# Side-chain swaps in a minibinder for a Bacillales ferritin-like protein

A phenylalanine on one of the target's helices offers its ring to an approaching binder, with an isoleucine and acidic side chains close by. The target is a ferritin-like domain-containing protein from Bacillales, possibly just one domain of it, and the binder is a 65-residue miniprotein. All structures here are computed, and every verdict on binding comes from a prediction of the interface, not a measurement.

Target: MLENSYIFSAINCYAKLAKMAPNVAERNQILEIRNDEIKHFHQFVQIYTNVTGQQPKPQITEECPNTYLQGLEFAIEDEQKTVDFYLEISDETSDAHLKELLRRIAADEQNHAVWFLYYFVKSK

Starting binder: EKLSEEEFKKLEKPMVEELVKDKGVSEKRAEALFFQFMRPFGLRPSNIDEEELEDLFEFIEYLLQ

Backbone model:
Amino acid sequence: MLENSYIFSAINCYAKLAKMAPNVAERNQILEIRNDEIKHFHQFVQIYTNVTGQQPKPQITEECPNTYLQGLEFAIEDEQKTVDFYLEISDETSDAHLKELLRRIAADEQNHAVWFLYYFVKSK
Amino acid sequence: EKLSEEEFKKLEKPMVEELVKDKGVSEKRAEALFFQFMRPFGLRPSNIDEEELEDLFEFIEYLLQ
Repeated sequence: MLENSYIFSAINCYAKLAKMAPNVAERNQILEIRNDEIKHFHQFVQIYTNVTGQQPKPQITEECPNTYLQGLEFAIEDEQKTVDFYLEISDETSDAHLKELLRRIAADEQNHAVWFLYYFVKSK
Repeated sequence: EKLSEEEFKKLEKPMVEELVKDKGVSEKRAEALFFQFMRPFGLRPSNIDEEELEDLFEFIEYLLQ
């Protein structure tokens, strides 16, 4: 069943989130997190292209949260689910390089969740 | 060309069955793999075409090797 929930694109939604940040330090950290997401995207695109011979044609459909607190809360939950997902795939694949890559990406996503939680607590 | 909801389900079903058979994952997990790996590429059942769905399947099979 396809859900009616907001469709989340970290690359675009974190740019919107950064614009809502209350100070330069939070804005800059959120933009650095966004840069990690862009790096992860390109890493996945490289694998995808190597395997399929095709470049993915991403279509961004944006329904990003409209307040800073809602955006932080949504980002925390999304990052946490992504950590679990990548760790599960890492456990299942037999390719040592893929295992290491997915674990590293999962670690980055966990680090992002901690930053967002910190800002969420500070903003309450 | 974008797939209708009916076309998507029709094409996805044998791919899900192959993942269950070949990788030993549950049907629920196989469906989740498609949904979750659409996200990094900005894809959804409502905006994906047949070629993209076949490519995504090949990508998923590669990751689970």

That phenylalanine is target F85. In the starting model, the binder's second helix lies against it and reaches on to target F44 and Y48. A binder loop passes target Q59, the third helix covers target I47 and V51, and the tail meets target T93 to D95.

Each step makes one or two swaps in the binder and compares the result with the parent, the best design up to that point.

## Step 1: R39G and N47G

How is the thermodynamic favourability of binding affected by R39G with N47G?

Prediction: It is essentially unaffected, and the parent stays.

Binder R39, in the second helix, forms a salt bridge with target D78, which glycine gives up. In the loop, binder N47 rests against target Q59, while G47 hydrogen-bonds to it through the backbone. The salt bridge seems dispensable, unless the loop swap offsets its loss.

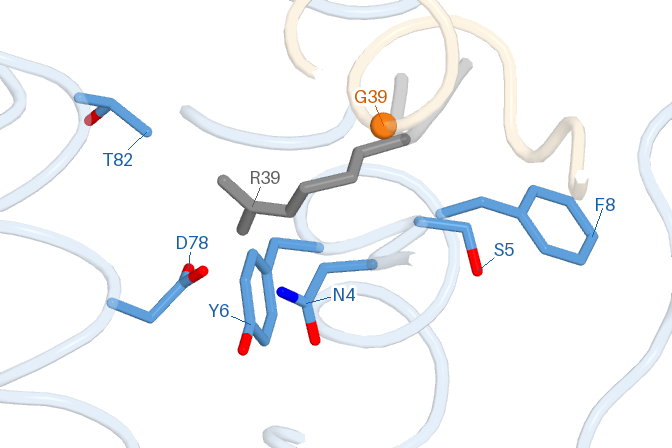
R39G near target Y6, F8 and D78, with the old side chain in gray, the new one in orange and target residues in blue. Throughout, dashed lines are the polar contacts of just the one model drawn; a bond that most other predictions lack is treated as absent in the text.

## Step 2: E51F and Q65L

Would you rate E51F with Q65L as positive, negative or null for affinity?

Prediction: Strongly negative, most likely. Both are discarded.

Binder E51, in the third helix, only grazes target Q54. The terminal Q65 does more, hydrogen-bonding to target S94 and D95. The variant cannot be placed reliably on the target, so its contacts are unknown. Leucine's lack of a polar side chain is a plausible cause, but E51F may contribute.

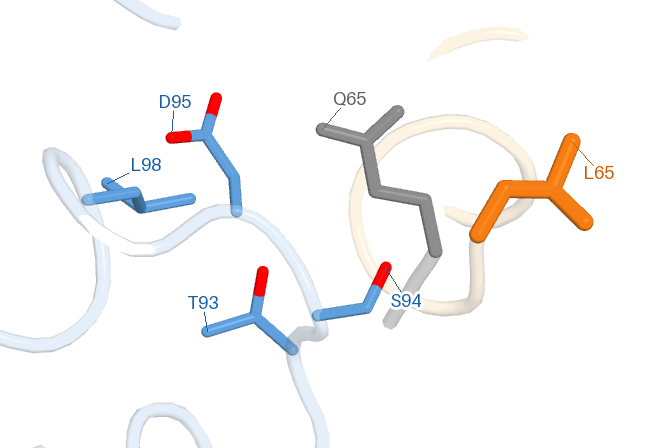
Q65L beside target T93, S94, D95 and L98.

## Step 3: L33M and E52V

What are L33M and E52V likely to do to binding?

Prediction: Likely nothing, so neither is kept.

Methionine at binder position 33 covers target F85 and I89 just as leucine does, as might be expected of a similarly sized hydrophobic residue. Binder position 52 only skims target Y48 in either form. The backbone hydrogen bond from binder G42 to target Q59 disappears without evident cost.

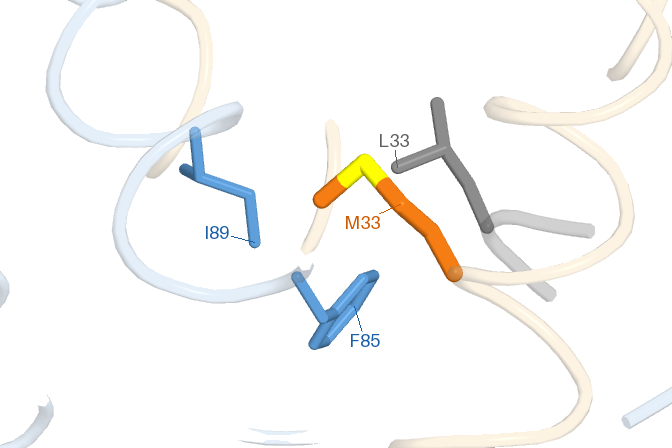
L33M with target F85 and I89.

## Step 4: F41H and G42Q

How do F41H and G42Q affect the favourability of binding?

Prediction: It goes down, and the parent stands.

Binder F41, at the end of the second helix, nestles among target F44, V45, Y48 and P56. The smaller, more polar histidine loses those contacts. Next door, Q42 lacks the backbone hydrogen bond that G42 makes with target Q59. Since that bond vanishes harmlessly in step 3, the lost ring is the likelier cause, though neither swap is tested alone.

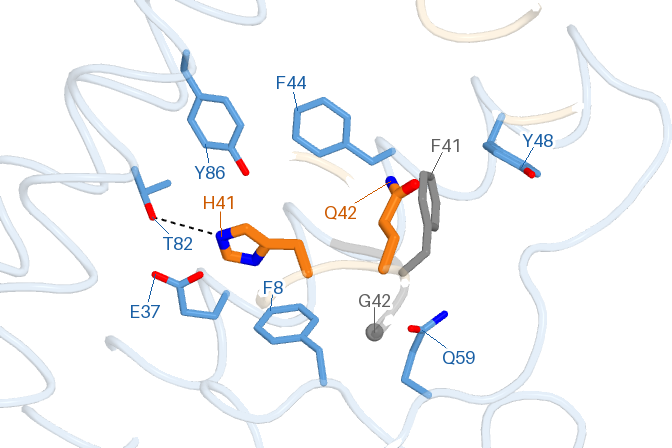
F41H and G42Q near target F44, Y48 and Q59, with the old binder laid onto the new pose.

## Step 5: E51N and D55Y

Are E51N and D55Y together positive, negative or null for affinity?

Prediction: Null, most likely. The parent is unchanged.

Both sit in the binder's third helix. N51 finds no lasting partner, and Y55 keeps the aspartate's contacts with target T52 and Q54 but not with Y48. Binder G42 again loses its bond to target Q59. The larger ring apparently finds nothing more to cover.

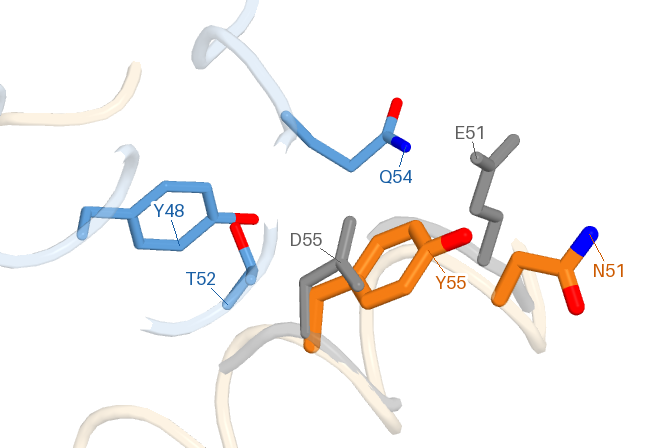
D55Y and E51N near target Y48, T52 and Q54.

## Step 6: R29L and L43M

What is the likely effect of R29L and L43M on binding?

Prediction: They likely enhance it. This variant becomes the parent.

Binder R29, in the second helix, forms salt bridges with target E88 and E92. Leucine gives these up and lies against target F85 and E88. In the loop, L43 only brushes target K57, whereas M43 reaches target Y48. Binder V25 also settles onto target E92, and binder A32 onto target F85. Covering aromatic rings may be worth more here than pairing charges, but the two swaps share the credit.

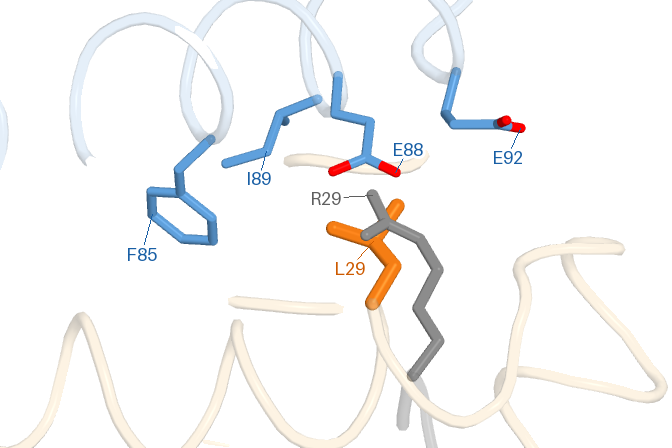
R29L among target F85, E88, I89 and E92.

## Step 7: F37V and Q65T

How does the favourability of binding respond to F37V with Q65T?

Prediction: It goes down sharply. Neither swap survives.

Binder F37, in the second helix, spans target F44, F85 and I89, while the short valine hardly reaches F85. At the tail, T65 retains a backbone hydrogen bond to target S94 but lets go of T93, D95 and L98. Binder L29, A32 and M43 lose their aromatic partners too, and new contacts with target Q59 and D95 seem not to compensate. Either swap could be responsible.

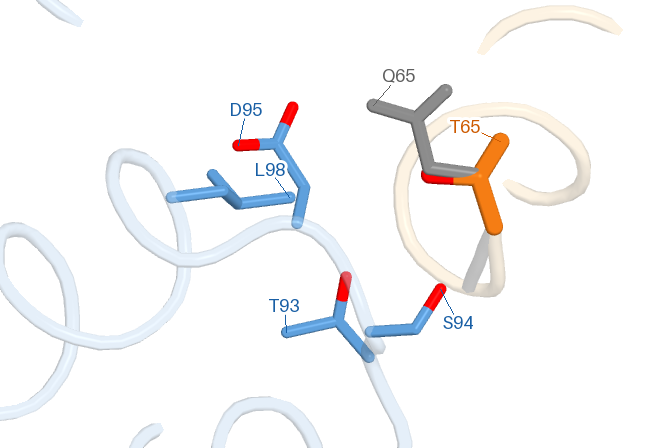
Q65T beside target T93, S94, D95 and L98.

## Step 8: A32D and Q36E

Would you rate A32D with Q36E as positive, negative or null for affinity?

Prediction: Positive, most likely. Both pass into the new parent.

These binder positions lie a helical turn apart, and both touch target F85 before and after. The swaps add negative charge but no new salt bridge to the target. The contacts do not explain the gain or show which swap supplies it.

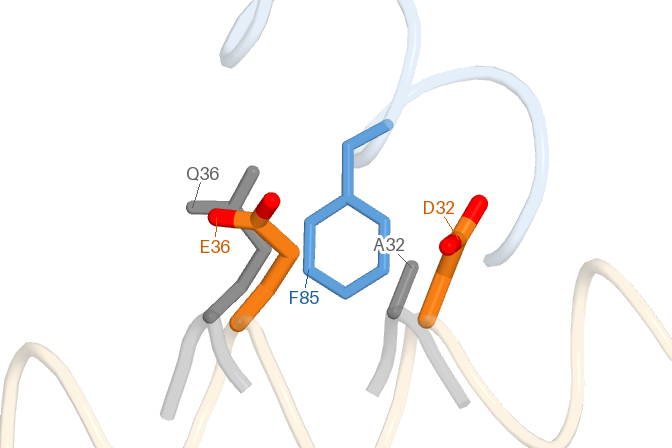
Q36E and A32D next to target F85.

## Step 9: L29Q and G42P

What are L29Q and G42P likely to do to binding?

Prediction: Likely diminish it greatly, so both are dropped.

Binder L29 lies against target F85, E88 and E92, and G42 sits loosely beside target K57 to Q59. The variant has no dependable modelled position. Glutamine may cover the target's ring less well, or proline, which is rigid and lacks a backbone NH, may distort the loop.

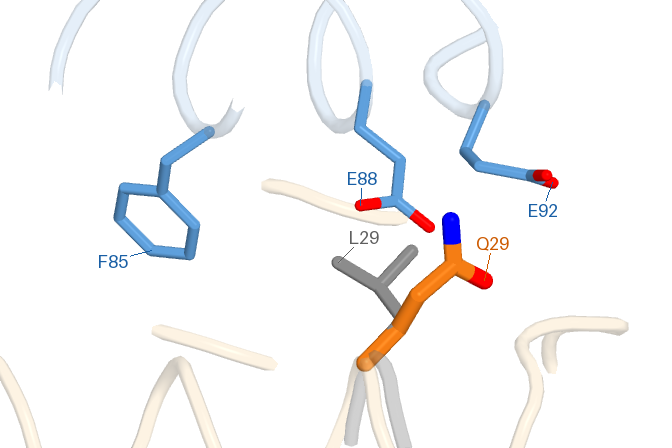
L29Q near target F85, E88 and E92, with the variant laid onto the earlier design's pose.

## Step 10: F35V and R44T

How is the favourability of binding affected by F35V and R44T?

Prediction: It is about the same, and the parent remains.

In this parent, binder F35 only grazes target E3, and binder R44 is in slight contact with target Q59 and T61. Neither replacement touches the target consistently. There seems to be little to lose by shortening them.

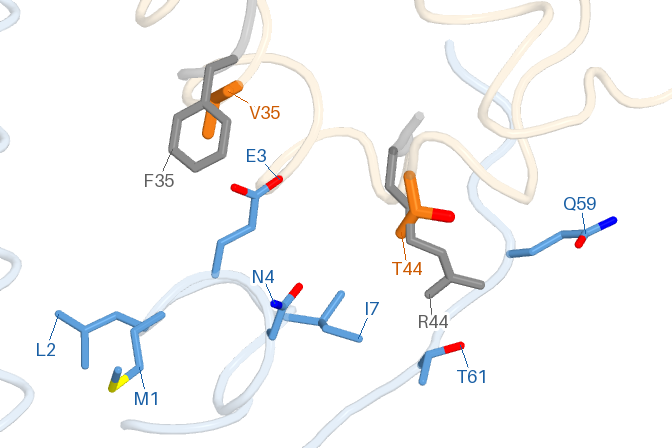
R44T and F35V near target E3, I7, Q59 and T61.

## Step 11: Q65N

Is Q65N positive, negative or null for affinity?

Prediction: Negative, most likely. Glutamine stays.

Asparagine keeps the amide group but is one carbon shorter. Binder N65 still hydrogen-bonds through its backbone to the target's T93 to D95 loop, yet no longer lies against target D95 and L98 as Q65 does. With the leucine and threonine variants also faring poorly, albeit in pairs, this suggests the position needs both reach and polarity.

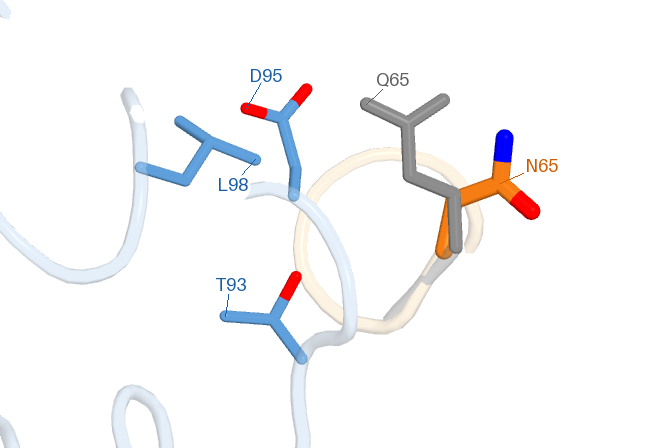
Q65N with target T93, D95 and L98.

## Step 12: L64R

What is L64R likely to do to binding?

Prediction: Likely diminish it severely. The swap is discarded.

Binder L64, at the end of the third helix, has only glancing contact with target E92 and T93. Arginine could in principle pair with that glutamate, but no trustworthy pose emerges. The contacts do not account for so large a loss; perhaps leucine helps hold the binder's own helices together.

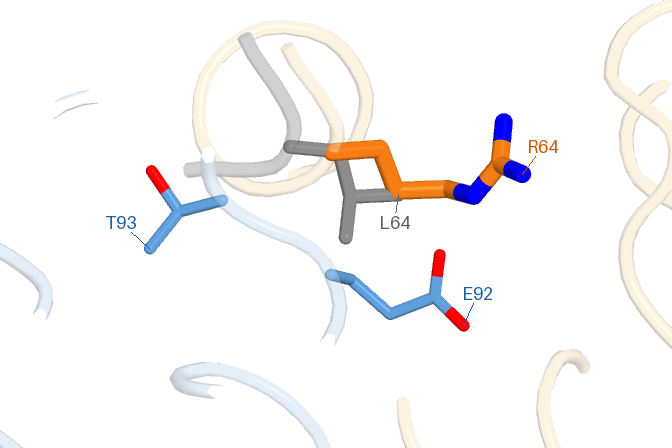
L64R beside target E92 and T93.

## Step 13: E36A and F59L

How do E36A and F59L affect the favourability of binding?

Prediction: It goes down a long way, and the parent stands.

Binder A36 still touches target F85, as E36 does. In the third helix, F59 lies against target I47 and Y48, whereas L59 meets target V51 instead. The whole binder shifts, gaining a salt bridge from its R44 to target E62 while its L33 and F37 leave target F85. The ring at 59 may help seat the binder, though E36A cannot be excluded.

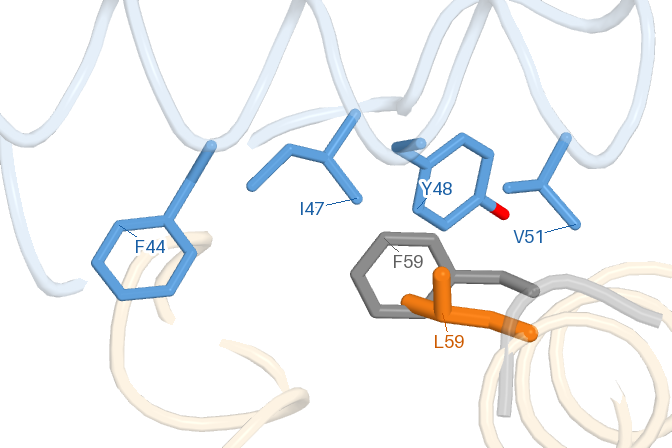
F59L among target F44, I47, Y48 and V51.

## Step 14: P40F

Would you rate P40F as positive, negative or null for affinity?

Prediction: Positive, most likely. It joins the parent.

Binder P40, late in the second helix, touches target I7 and F41. Phenylalanine instead lies against target F41 and F44, extending the aromatic cluster. Binder G42 regains its backbone hydrogen bond to target Q59, and binder M43 reaches target P56. The gain belongs to this swap and probably reflects better hydrophobic filling, perhaps helped by removing a proline from a helix.

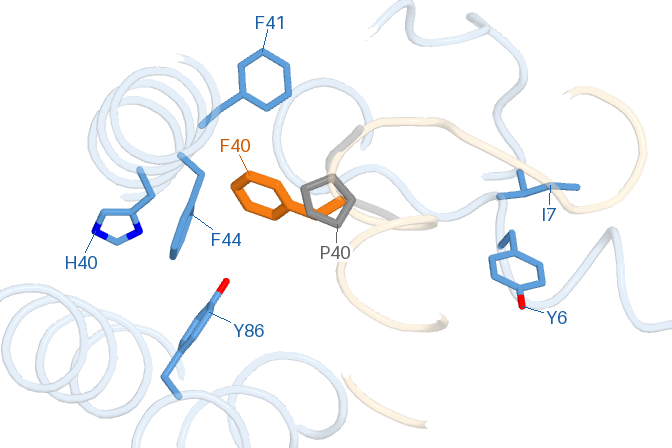
P40F near target I7, F41 and F44.

## Step 15: F37A

What is F37A likely to do to binding?

Prediction: Likely diminish it greatly. The parent keeps F37.

Alanine loses the ring's contacts with target F44 and I89 and scarcely meets F85. Binder L63 comes to rest on target I89, evidently without filling the gap. Made alone, this swap points to binder F37 as an anchor between two target helices.

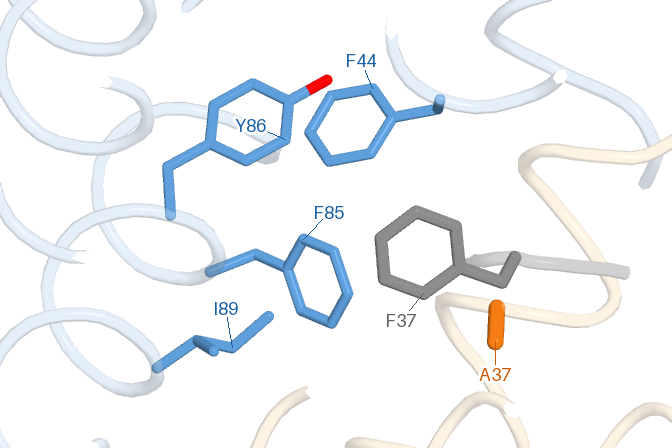
F37A among target F44, F85, Y86 and I89.

## Step 16: D32S and F37I

How does the favourability of binding respond to D32S with F37I?

Prediction: It goes down steeply, and neither is kept.

Binder S32 loses the aspartate's contact with target F85. Binder I37 still touches that ring but misses target F44 and I89, and binder Y62 leaves target L98. D32S may contribute, but alanine, valine and isoleucine at 37 all lose the same span, suggesting that hydrophobicity without the ring's size is insufficient.

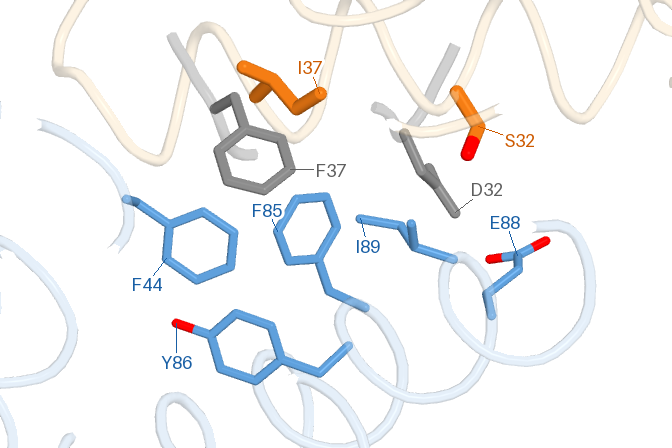
F37I and D32S near target F44, F85 and I89.

## Step 17: L33M

Is L33M on its own positive, negative or null for affinity?

Prediction: Null, most likely. Leucine stays.

Binder M33 again matches leucine's contacts with target F85 and I89. Elsewhere, binder F59 gains target F44, and binder R44 loses a salt bridge with target E3. As in step 3, either hydrophobic side chain seems to serve.

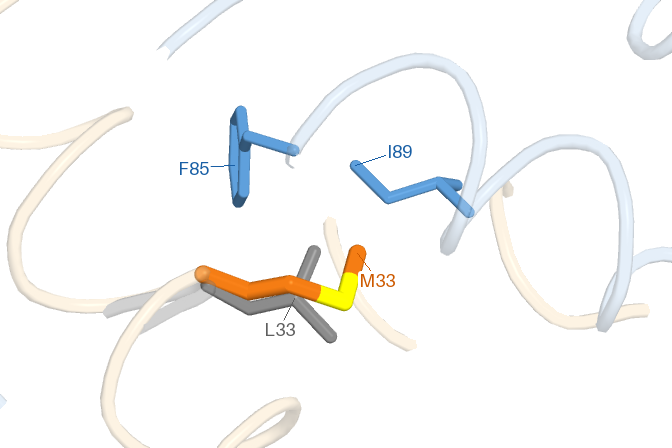
L33M against target F85 and I89.

## Step 18: L56F

What is L56F likely to do to binding?

Prediction: Likely nothing, so the parent holds.

Binder L56, in the third helix, only brushes target Y48, while phenylalanine makes full contact. Binder E52 gains a salt bridge with target K57 as binder R44 loses its bridge to target E3. Other binder residues already cover that tyrosine, so one more may add little.

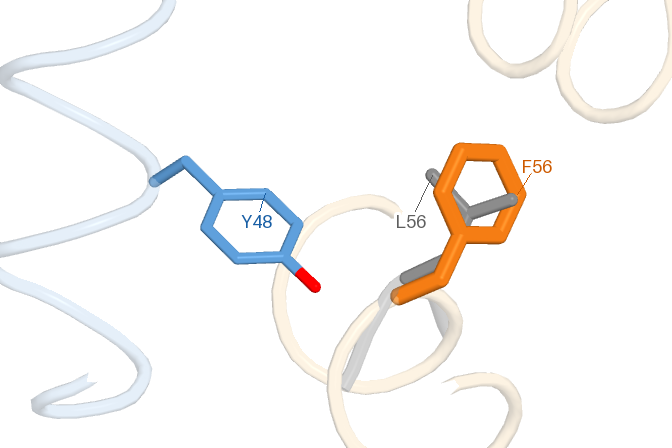
L56F beside target Y48.

## Step 19: L56I

How is the favourability of binding affected by L56I?

Prediction: It is essentially unaffected, and the swap is not kept.

Isoleucine also closes on target Y48, as does binder D55, but binder M43 withdraws from it and binder R44 again parts from target E3. Contacts appear to be traded with no net gain, and position 56 seems tolerant of different hydrophobic shapes.

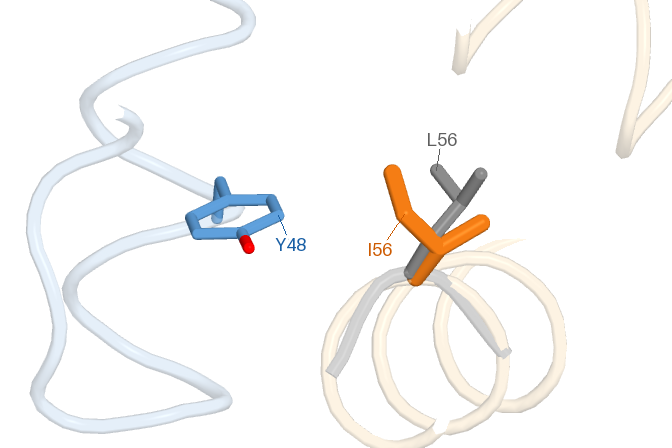
L56I beside target Y48.

## What this target wants

The best design comes from step 14 and carries R29L, A32D, Q36E, P40F and L43M. It is predicted to bind far better than the starting binder, with a confidently modelled interface.

Final binder: EKLSEEEFKKLEKPMVEELVKDKGVSEKLAEDLFFEFMRFFGMRPSNIDEEELEDLFEFIEYLLQ

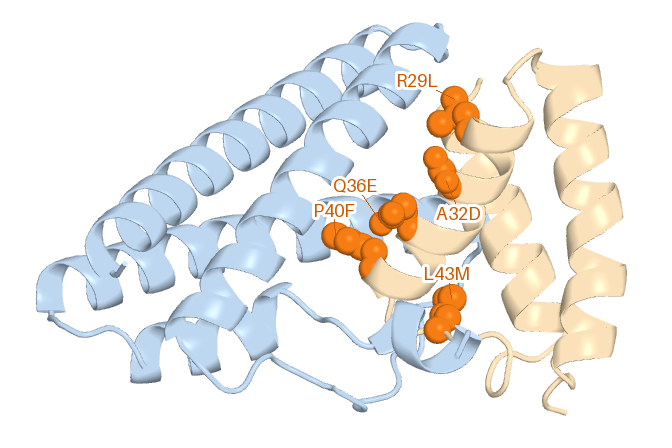
The whole final complex, with the target in pale blue, the binder in pale orange and side chains that differ from the start as orange spheres.

The predictions favor a continuous hydrophobic face across target F41, F44, Y48, F85 and I89. The clearest support is for phenylalanine at binder positions 37 and 40. Paired swaps also favor keeping it at 41 and 59, along with glycine at 42.

Around target F85, the models favor leucine at binder position 29, leucine or methionine at 33, and the acidic pair D32 and E36, whose benefit is unexplained. Binder M43, which arrives together with L29, covers target Y48 and P56. At the tail, the predictions favor L64 followed by a glutamine long enough to reach target L98 while hydrogen-bonding to the neighbouring loop.

Salt bridges from binder positions 29, 39 and 44 appear expendable, and extra contact at 56 brings no predicted gain. The changes to avoid are shrinking the binder's central aromatic residues, shortening its terminal glutamine and putting arginine at 64.